The target is a RelE/ParE family toxin from a type II toxin-antitoxin system in Rhodobacterales.

Target sequence: MKVLLTATAEECLRAIWNHDRHYSETLADGFQRDIDRFMRDMIGDNPEIGHVWHAPRGIRRLIFRKRHNIFYVVRDGSAWILFIFDGRMDINQQIAEAGLDVETLIGRPDV

The binder is a helical minibinder of 72 residues.

Starting binder sequence: SELAEEVYRALRAAGITTAKAFAKVINEILRAYERLLEREFGPGSPEGARAFEEMVEALDEALVRMWEEERQ

The site on the target spans a helix carrying D34, F38, D41, M42 and D45, loop residues such as N46, E48, I49 and K66, and strands carrying H51 and R61 to F64. The binder meets it with its second and third helices.

All structures and binding outcomes here are computed, not measured. Each design makes edits to the parent, the best binder so far, which at first is the starting sequence.

Design 1. Binder S1 grazes target K66, while binder D60 rests against target I63 and hydrogen-bonds to its backbone. What do S1L and D60K do?

Prediction: The design underperforms in silico by a wide margin, and the model cannot place it reliably. Lysine cannot accept a hydrogen bond as aspartate does, which may matter more than the change at the chain's tip.

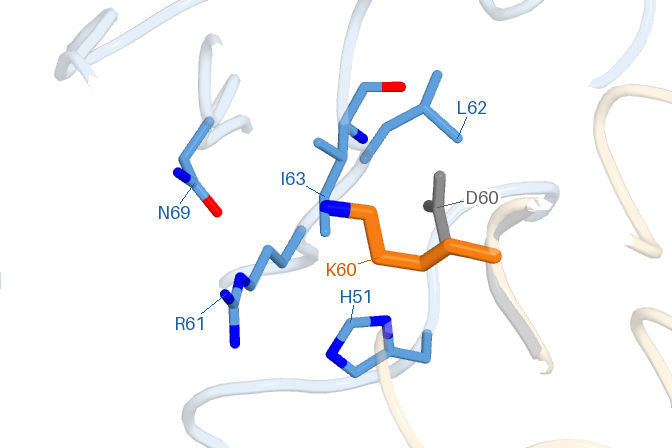
D60K, overlaid on the parent's pose near target R61, L62 and I63, with the old side chain gray, the new one orange and target residues blue. In every panel, a dashed line is a polar contact in that particular model; the discussion ignores those that don't recur across predictions.

Design 2. Binder N27 touches target H51 and V52 and hydrogen-bonds to the V52 backbone. Binder W67 covers target F38, D41 and M42. How do N27L and W67L fare?

Prediction: By the model, binding is far less likely, and no dependable pose emerges. Leucine offers neither asparagine's polar amide nor tryptophan's broad ring, so either loss could be responsible.

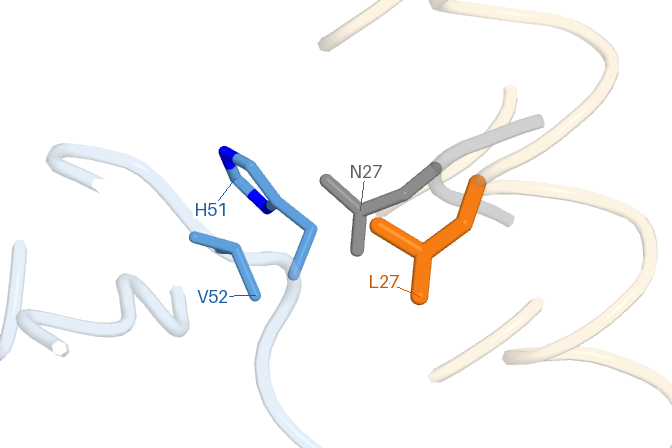
N27L, overlaid on the parent's pose beside target H51 and V52.

Design 3. Binder E61 forms a salt bridge with target K66, and binder L63 nestles against target M42 and I49. What follows from E61D with L63E?

Prediction: This pair falls far below the parent in silico, with its placement uncertain. Aspartate keeps the charge at 61 but shortens the reach. Glutamate at 63 brings a charge to a greasy patch, plausibly the greater cost.

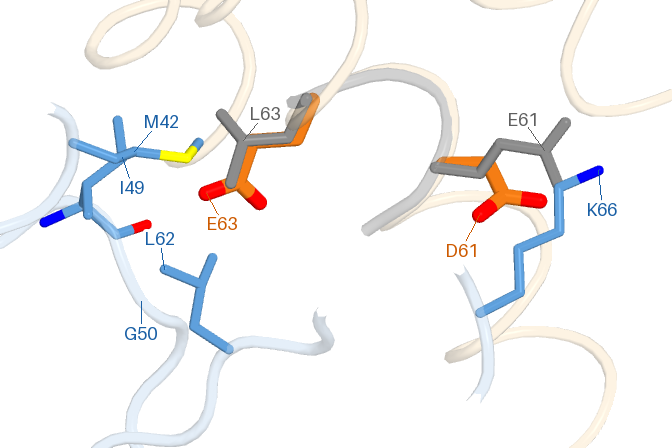
L63E and E61D, overlaid on the parent's pose near target M42, I49 and K66.

Design 4. Binder E53 pairs with the positive charge of target R61, and binder D60 bonds to the backbone of target I63. What happens with E53Q and D60W?

Prediction: The model finds binding much less likely and settles on no clear arrangement. Neutral glutamine cannot form a salt bridge, and bulky tryptophan lacks aspartate's acceptor oxygens, so both polar anchors probably suffer.

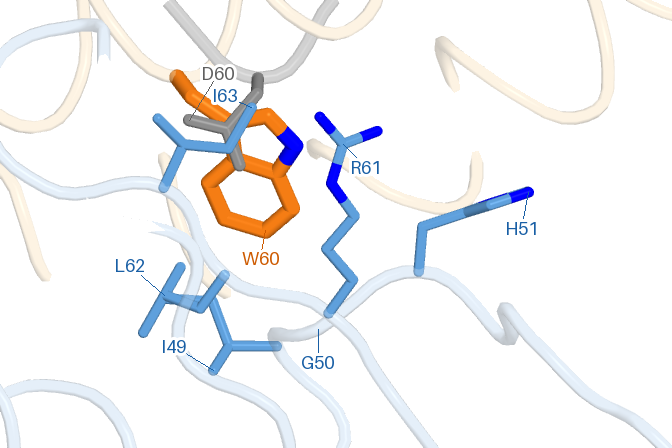
D60W near target H51, R61, L62 and I63.

Design 5. Binder A13, in the first helix, has no lasting contact with the target, while binder V64 sits against target F38 and M42. What is the effect of A13R and V64F?

Prediction: The design underperforms in silico, and its pose is uncertain. Phenylalanine suits a hydrophobic surface but may be too large for the space valine fills. A13R could also contribute.

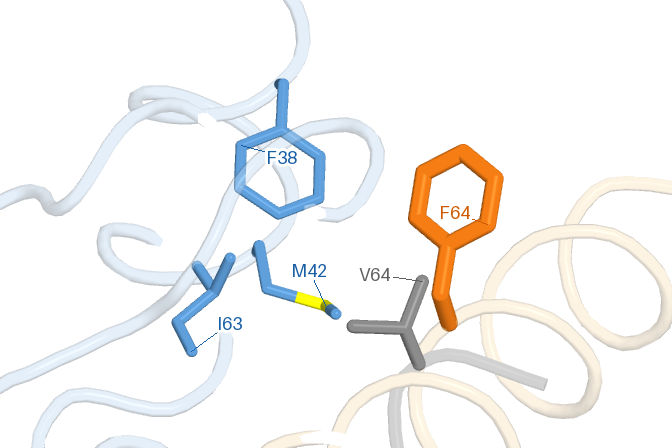
V64F beside target F38, M42 and I63.

Design 6. Binder A23 lies against target I49, and binder E53 makes the salt bridge to target R61. How does A23L with E53Q compare?

Prediction: Binding becomes far less likely, by the model, with no trustworthy pose. Leucine may crowd the target loop that alanine approaches closely, although the missing charge at 53 could be enough by itself.

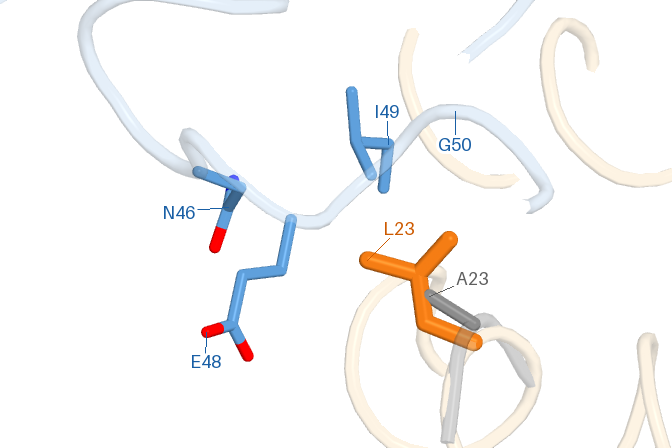
A23L, overlaid on the parent's pose near target N46, E48, I49 and G50.

Design 7. Binder N27 bonds to the backbone of target V52, and binder E61 pairs with target K66. What comes of N27T and E61P?

Prediction: The result is a steep drop in silico and no reliable placement. Proline lacks the backbone NH that a helix needs and probably distorts the third helix. Threonine may also be too short to replace asparagine.

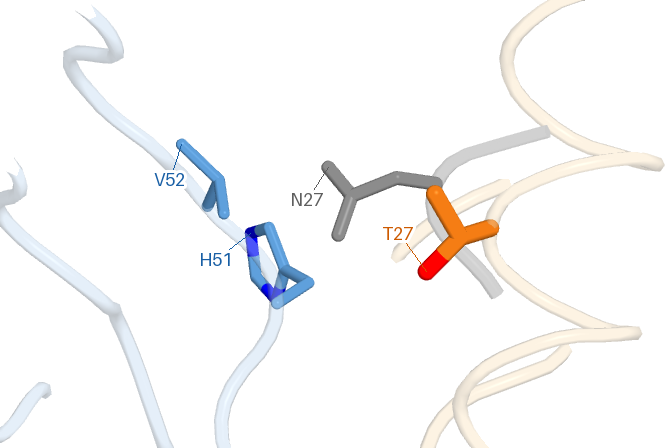
N27T, overlaid on the parent's pose beside target H51 and V52.

Design 8. Binder D60 meets target I63, and binder W67 spreads over target F38, D41 and M42. Where do D60E and W67R leave the design?

Prediction: It is much less likely to bind, by the model, which cannot position it with confidence. Glutamate's extra carbon may misalign the backbone hydrogen bond. Arginine could pair with target D41 but seems a poor cover for F38 and M42.

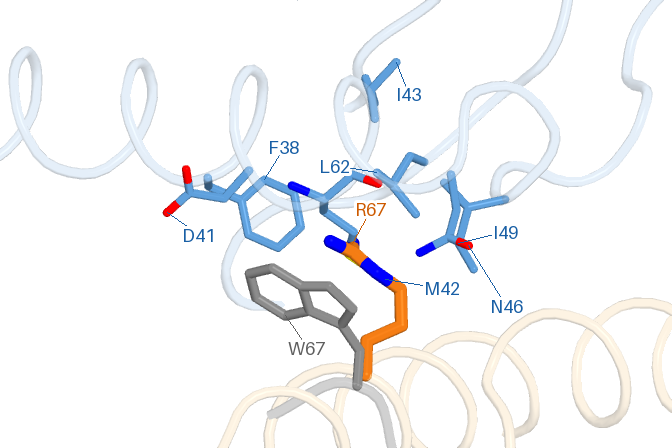
W67R, overlaid on the parent's pose near target F38, D41 and M42.

Design 9. Binder K20 brushes target N46 and I49, while binder G48, in the third helix, makes no regular contact. What do K20E and G48A bring?

Prediction: The design outperforms the parent in silico by a wide margin and replaces it, carrying both edits forward. E20 still only brushes the same residues, and A48 stays clear of the target. Binder N27 loses its contact with target H51, and binder E61 its salt bridge, so the contacts do not explain the gain. Alanine may steady the helix better than flexible glycine, but neither edit is tested alone.

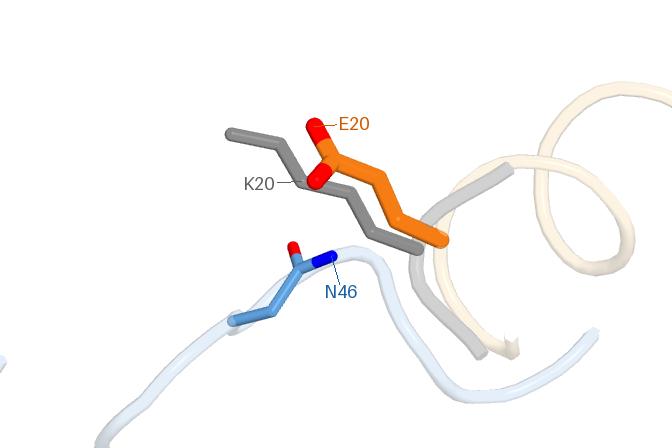
K20E beside target N46.

Design 10. In the new parent, binder S1 has no persistent contact, and binder E61 leans on target K66. How do S1R and E61K perform?

Prediction: They underperform heavily in silico, leaving the pose unresolved. Lysine at 61 would face another lysine, so repulsion is a reasonable suspect.

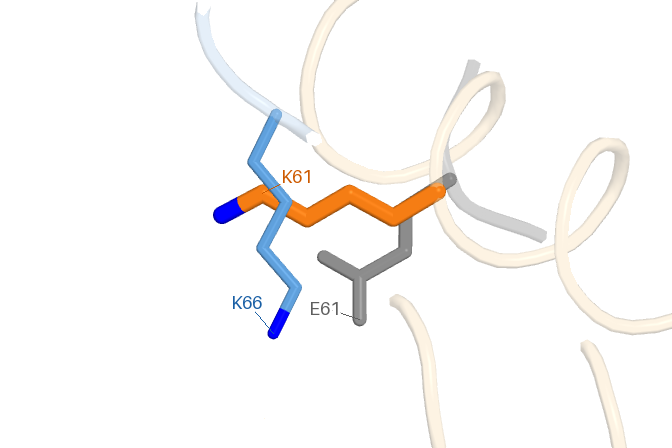
E61K beside target K66.

Design 11. Binder S1 stays off the target, and binder E53 holds its salt bridge with target R61. What results from S1F and E53P?

Prediction: By the model, this design is far less likely to bind and has no well-defined pose. Proline removes the charge and may also bend the helix.

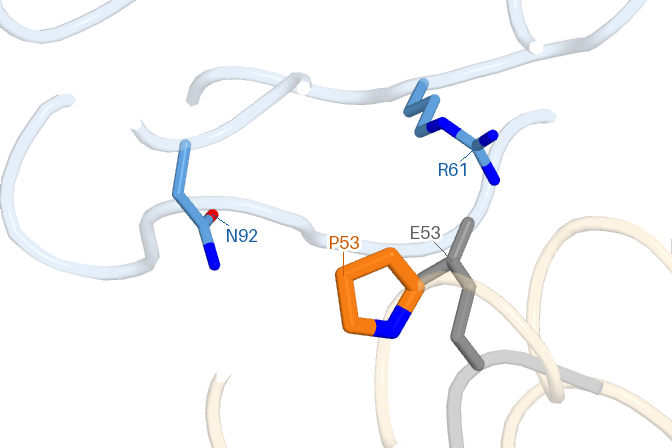
E53P near target R61 and N92.

Design 12. Binder V56 lightly touches target H51 and R61, and binder L63 fits against target M42 and I49. What changes with V56N and L63I?

Prediction: The design underperforms in silico. N56 hydrogen-bonds to target R61 and touches target I63, but the new isoleucine only skims target M42 and L62. The binder shifts, bringing its A19 to target M42 and its E20 to N46, while its I26 leaves H51 and its N27 leaves V52. Isoleucine branches closer to the backbone than leucine, and the looser fit may outweigh the new hydrogen bonds.

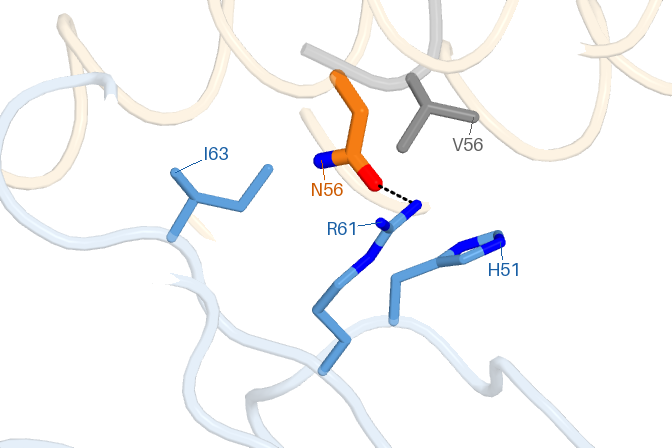
V56N among target H51, R61 and I63.

Design 13. Binder E6, in the first helix, has no stable contact, and binder E57 just reaches target I63. What do E6R and E57R do?

Prediction: Binding is more likely, by the model, and this design becomes the parent with both edits. R6 stays off the target, while R57 lies against target I63 despite the like charge of target R61 nearby. The binder shifts: its A19 meets target M42, its E20 hydrogen-bonds to N46, and its A23 touches N46. Its I26 leaves H51, and its N27 leaves V52.

Arginine's long side chain may supply useful packing. Design 12 shifts similarly and does worse, so the shift alone is an unlikely explanation, and the credit cannot be divided between the edits.

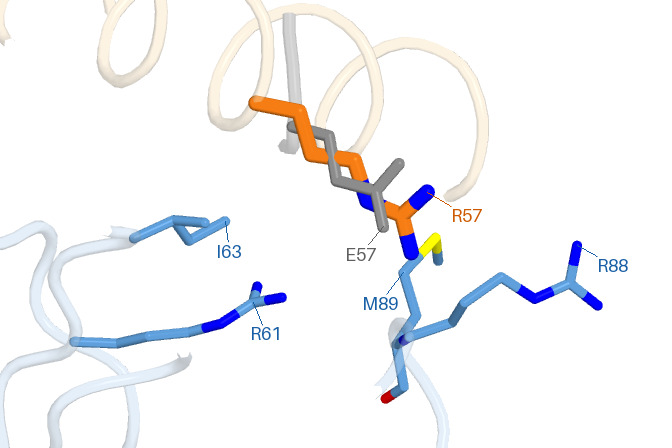
E57R near target R61, I63, R88 and M89.

Design 14. Binder N27 now hydrogen-bonds to the backbone of target E48, and binder E53 still pairs with target R61. How do N27R and E53Q fare?

Prediction: The design underperforms badly in silico, with no convincing pose. Arginine may be too long for asparagine's place. Every design containing E53Q also loses heavily, so the missing salt bridge is just as plausible a cause.

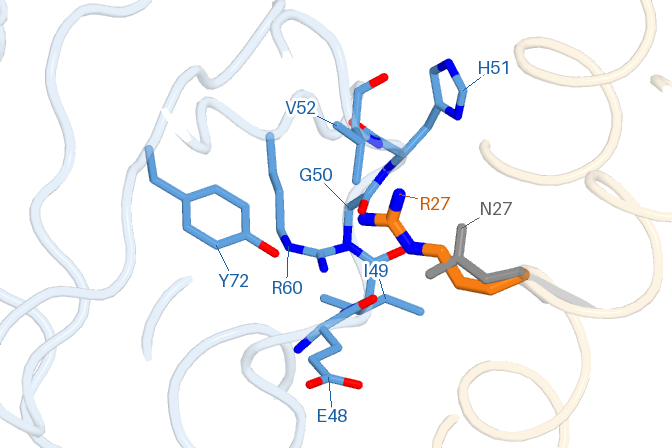
N27R, overlaid on the parent's pose near target E48, I49, H51 and R60.

Design 15. Binder L63 sits on the hydrophobic pair of target M42 and I49. What does L63K do by itself?

Prediction: The model makes binding far less likely. K63 touches target I49 and hydrogen-bonds to its backbone, but gives up M42. The binder moves, gaining contacts with target H51, I63 and K66 while its A19, E20 and A23 lose their hold on M42 and N46. This single edit suggests that a hydrogen bond cannot repay the loss of leucine's hydrophobic fit, in line with the glutamate and isoleucine designs.

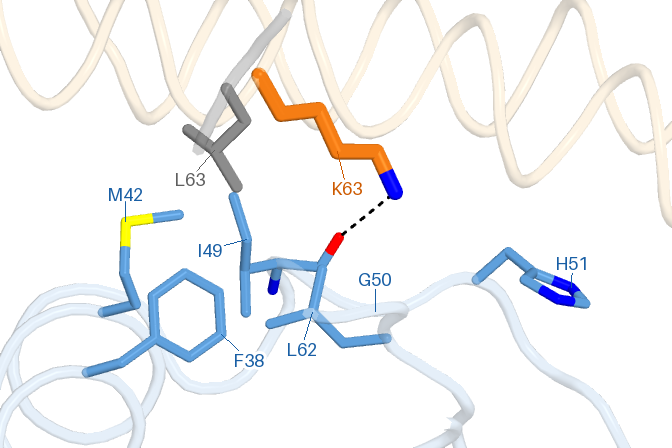
L63K near target F38, M42, I49 and L62.

Design 16. Binder N27 bonds to the backbone of target E48, and binder F52 rests on target H51. What follows from N27H and F52W?

Prediction: This pair trails the parent by a long way in silico. H27 keeps the backbone bond and also touches target H51, but W52 makes only glancing contact with H51, and the pose shifts. The larger rings may not fit together around that histidine.

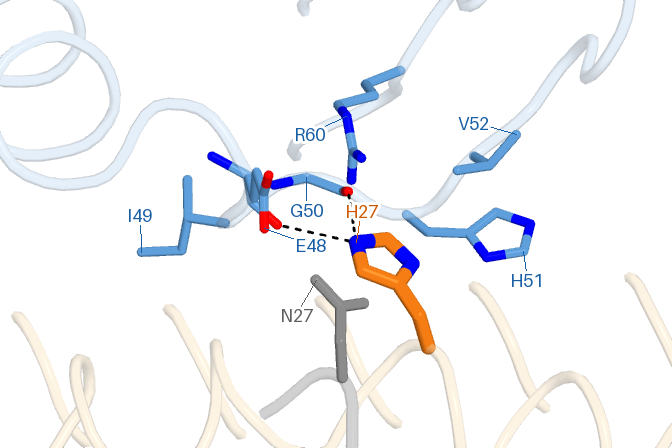
N27H near target E48, I49, H51 and V52.

Design 17. With binder N27 at the target E48 backbone and binder F52 against target H51, what is the effect of N27P and F52L?

Prediction: Binding is much less likely, by the model, and the placement is unreliable. Proline cannot donate a hydrogen bond and may disrupt the second helix, while leucine removes the aromatic partner of target H51.

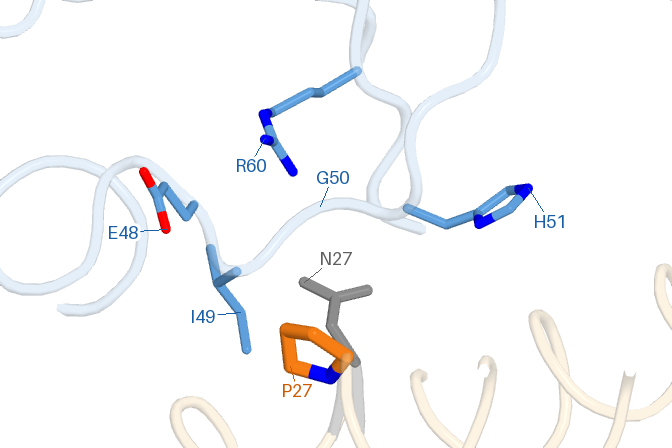
N27P, overlaid on the parent's pose near target E48, I49 and H51.

Design 18. Binder A19 touches target M42, and binder N27 bonds to the backbone of target E48. How do A19L and N27Q compare with the parent?

Prediction: They underperform by a large margin in silico. L19 still touches target M42, but Q27 rests on target I49 without the backbone bond. Binder E20 loses its bond to target N46, and binder A23 loses both N46 and I49. Either longer side chain could be holding the second helix away from the loop.

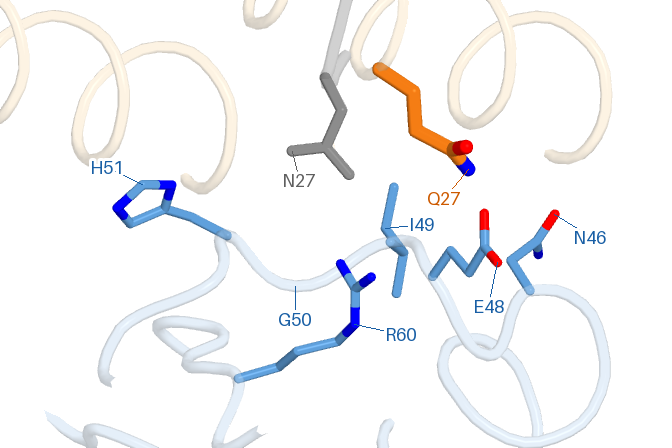
N27Q near target N46, E48, I49 and H51.

Design 19. Binder I26, in the second helix, lies against target I49. What does I26K do by itself?

Prediction: It outperforms the parent in silico and is kept. K26 maintains the contact with target I49 and adds a hydrogen bond to its backbone. Lysine's carbon chain probably preserves the packing while its amine reaches a carbonyl. Lysine at 63 makes the same kind of bond, but there it costs the contact with target M42.

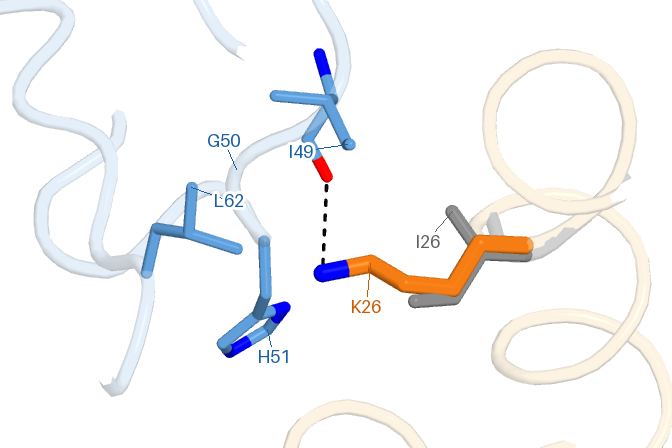
I26K near target I49, G50, H51 and L62.

Design 19 is the best overall, carrying E6R, K20E, I26K, G48A and E57R. By the model, it is far more likely to bind than the starting design, and its interface is predicted with confidence.

Final binder sequence: SELAERVYRALRAAGITTAEAFAKVKNEILRAYERLLEREFGPGSPEAARAFEEMVRALDEALVRMWEEERQ

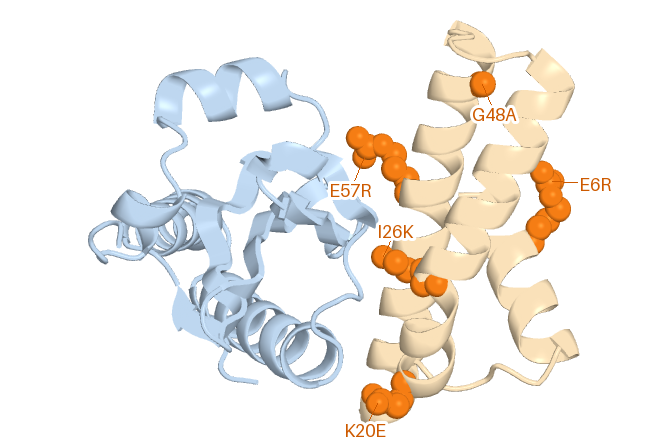
The whole final complex, with the target pale blue, the binder pale orange and side chains that differ from the start as orange spheres.

For this target, the predictions favor a hydrophobic center on the binder's third helix: leucine at 63 against target M42 and I49, compact valine at 64 against target F38 and F64, and tryptophan at 67 across target F38, M42 and their neighbors. Phenylalanine at 52 and valine at 56 cover target H51.

Around that center, they favor polar side chains that reach the target's backbone: binder K26 to I49, N27 to E48 and I49, and D60 to I63. Acidic binder residues E53, E61 and E68 meet target R61, K66 and R65, respectively. Small alanines at 19 and 23 let the second helix sit close, with binder E20 bonding to target N46. Binder R57 lies on target I63, and A48 may help by stabilizing its helix.

The predictions disfavor charge at binder position 63, prolines within the contacting helices, loss of the acids at 53, 60 and 61, and extra bulk at 19, 23, 52 and 64. Only L63K and I26K are tested alone, so the other preferences are inferences from paired edits and modelled contacts. Those single edits suggest that a new hydrogen bond helps predicted binding when the existing hydrophobic packing survives.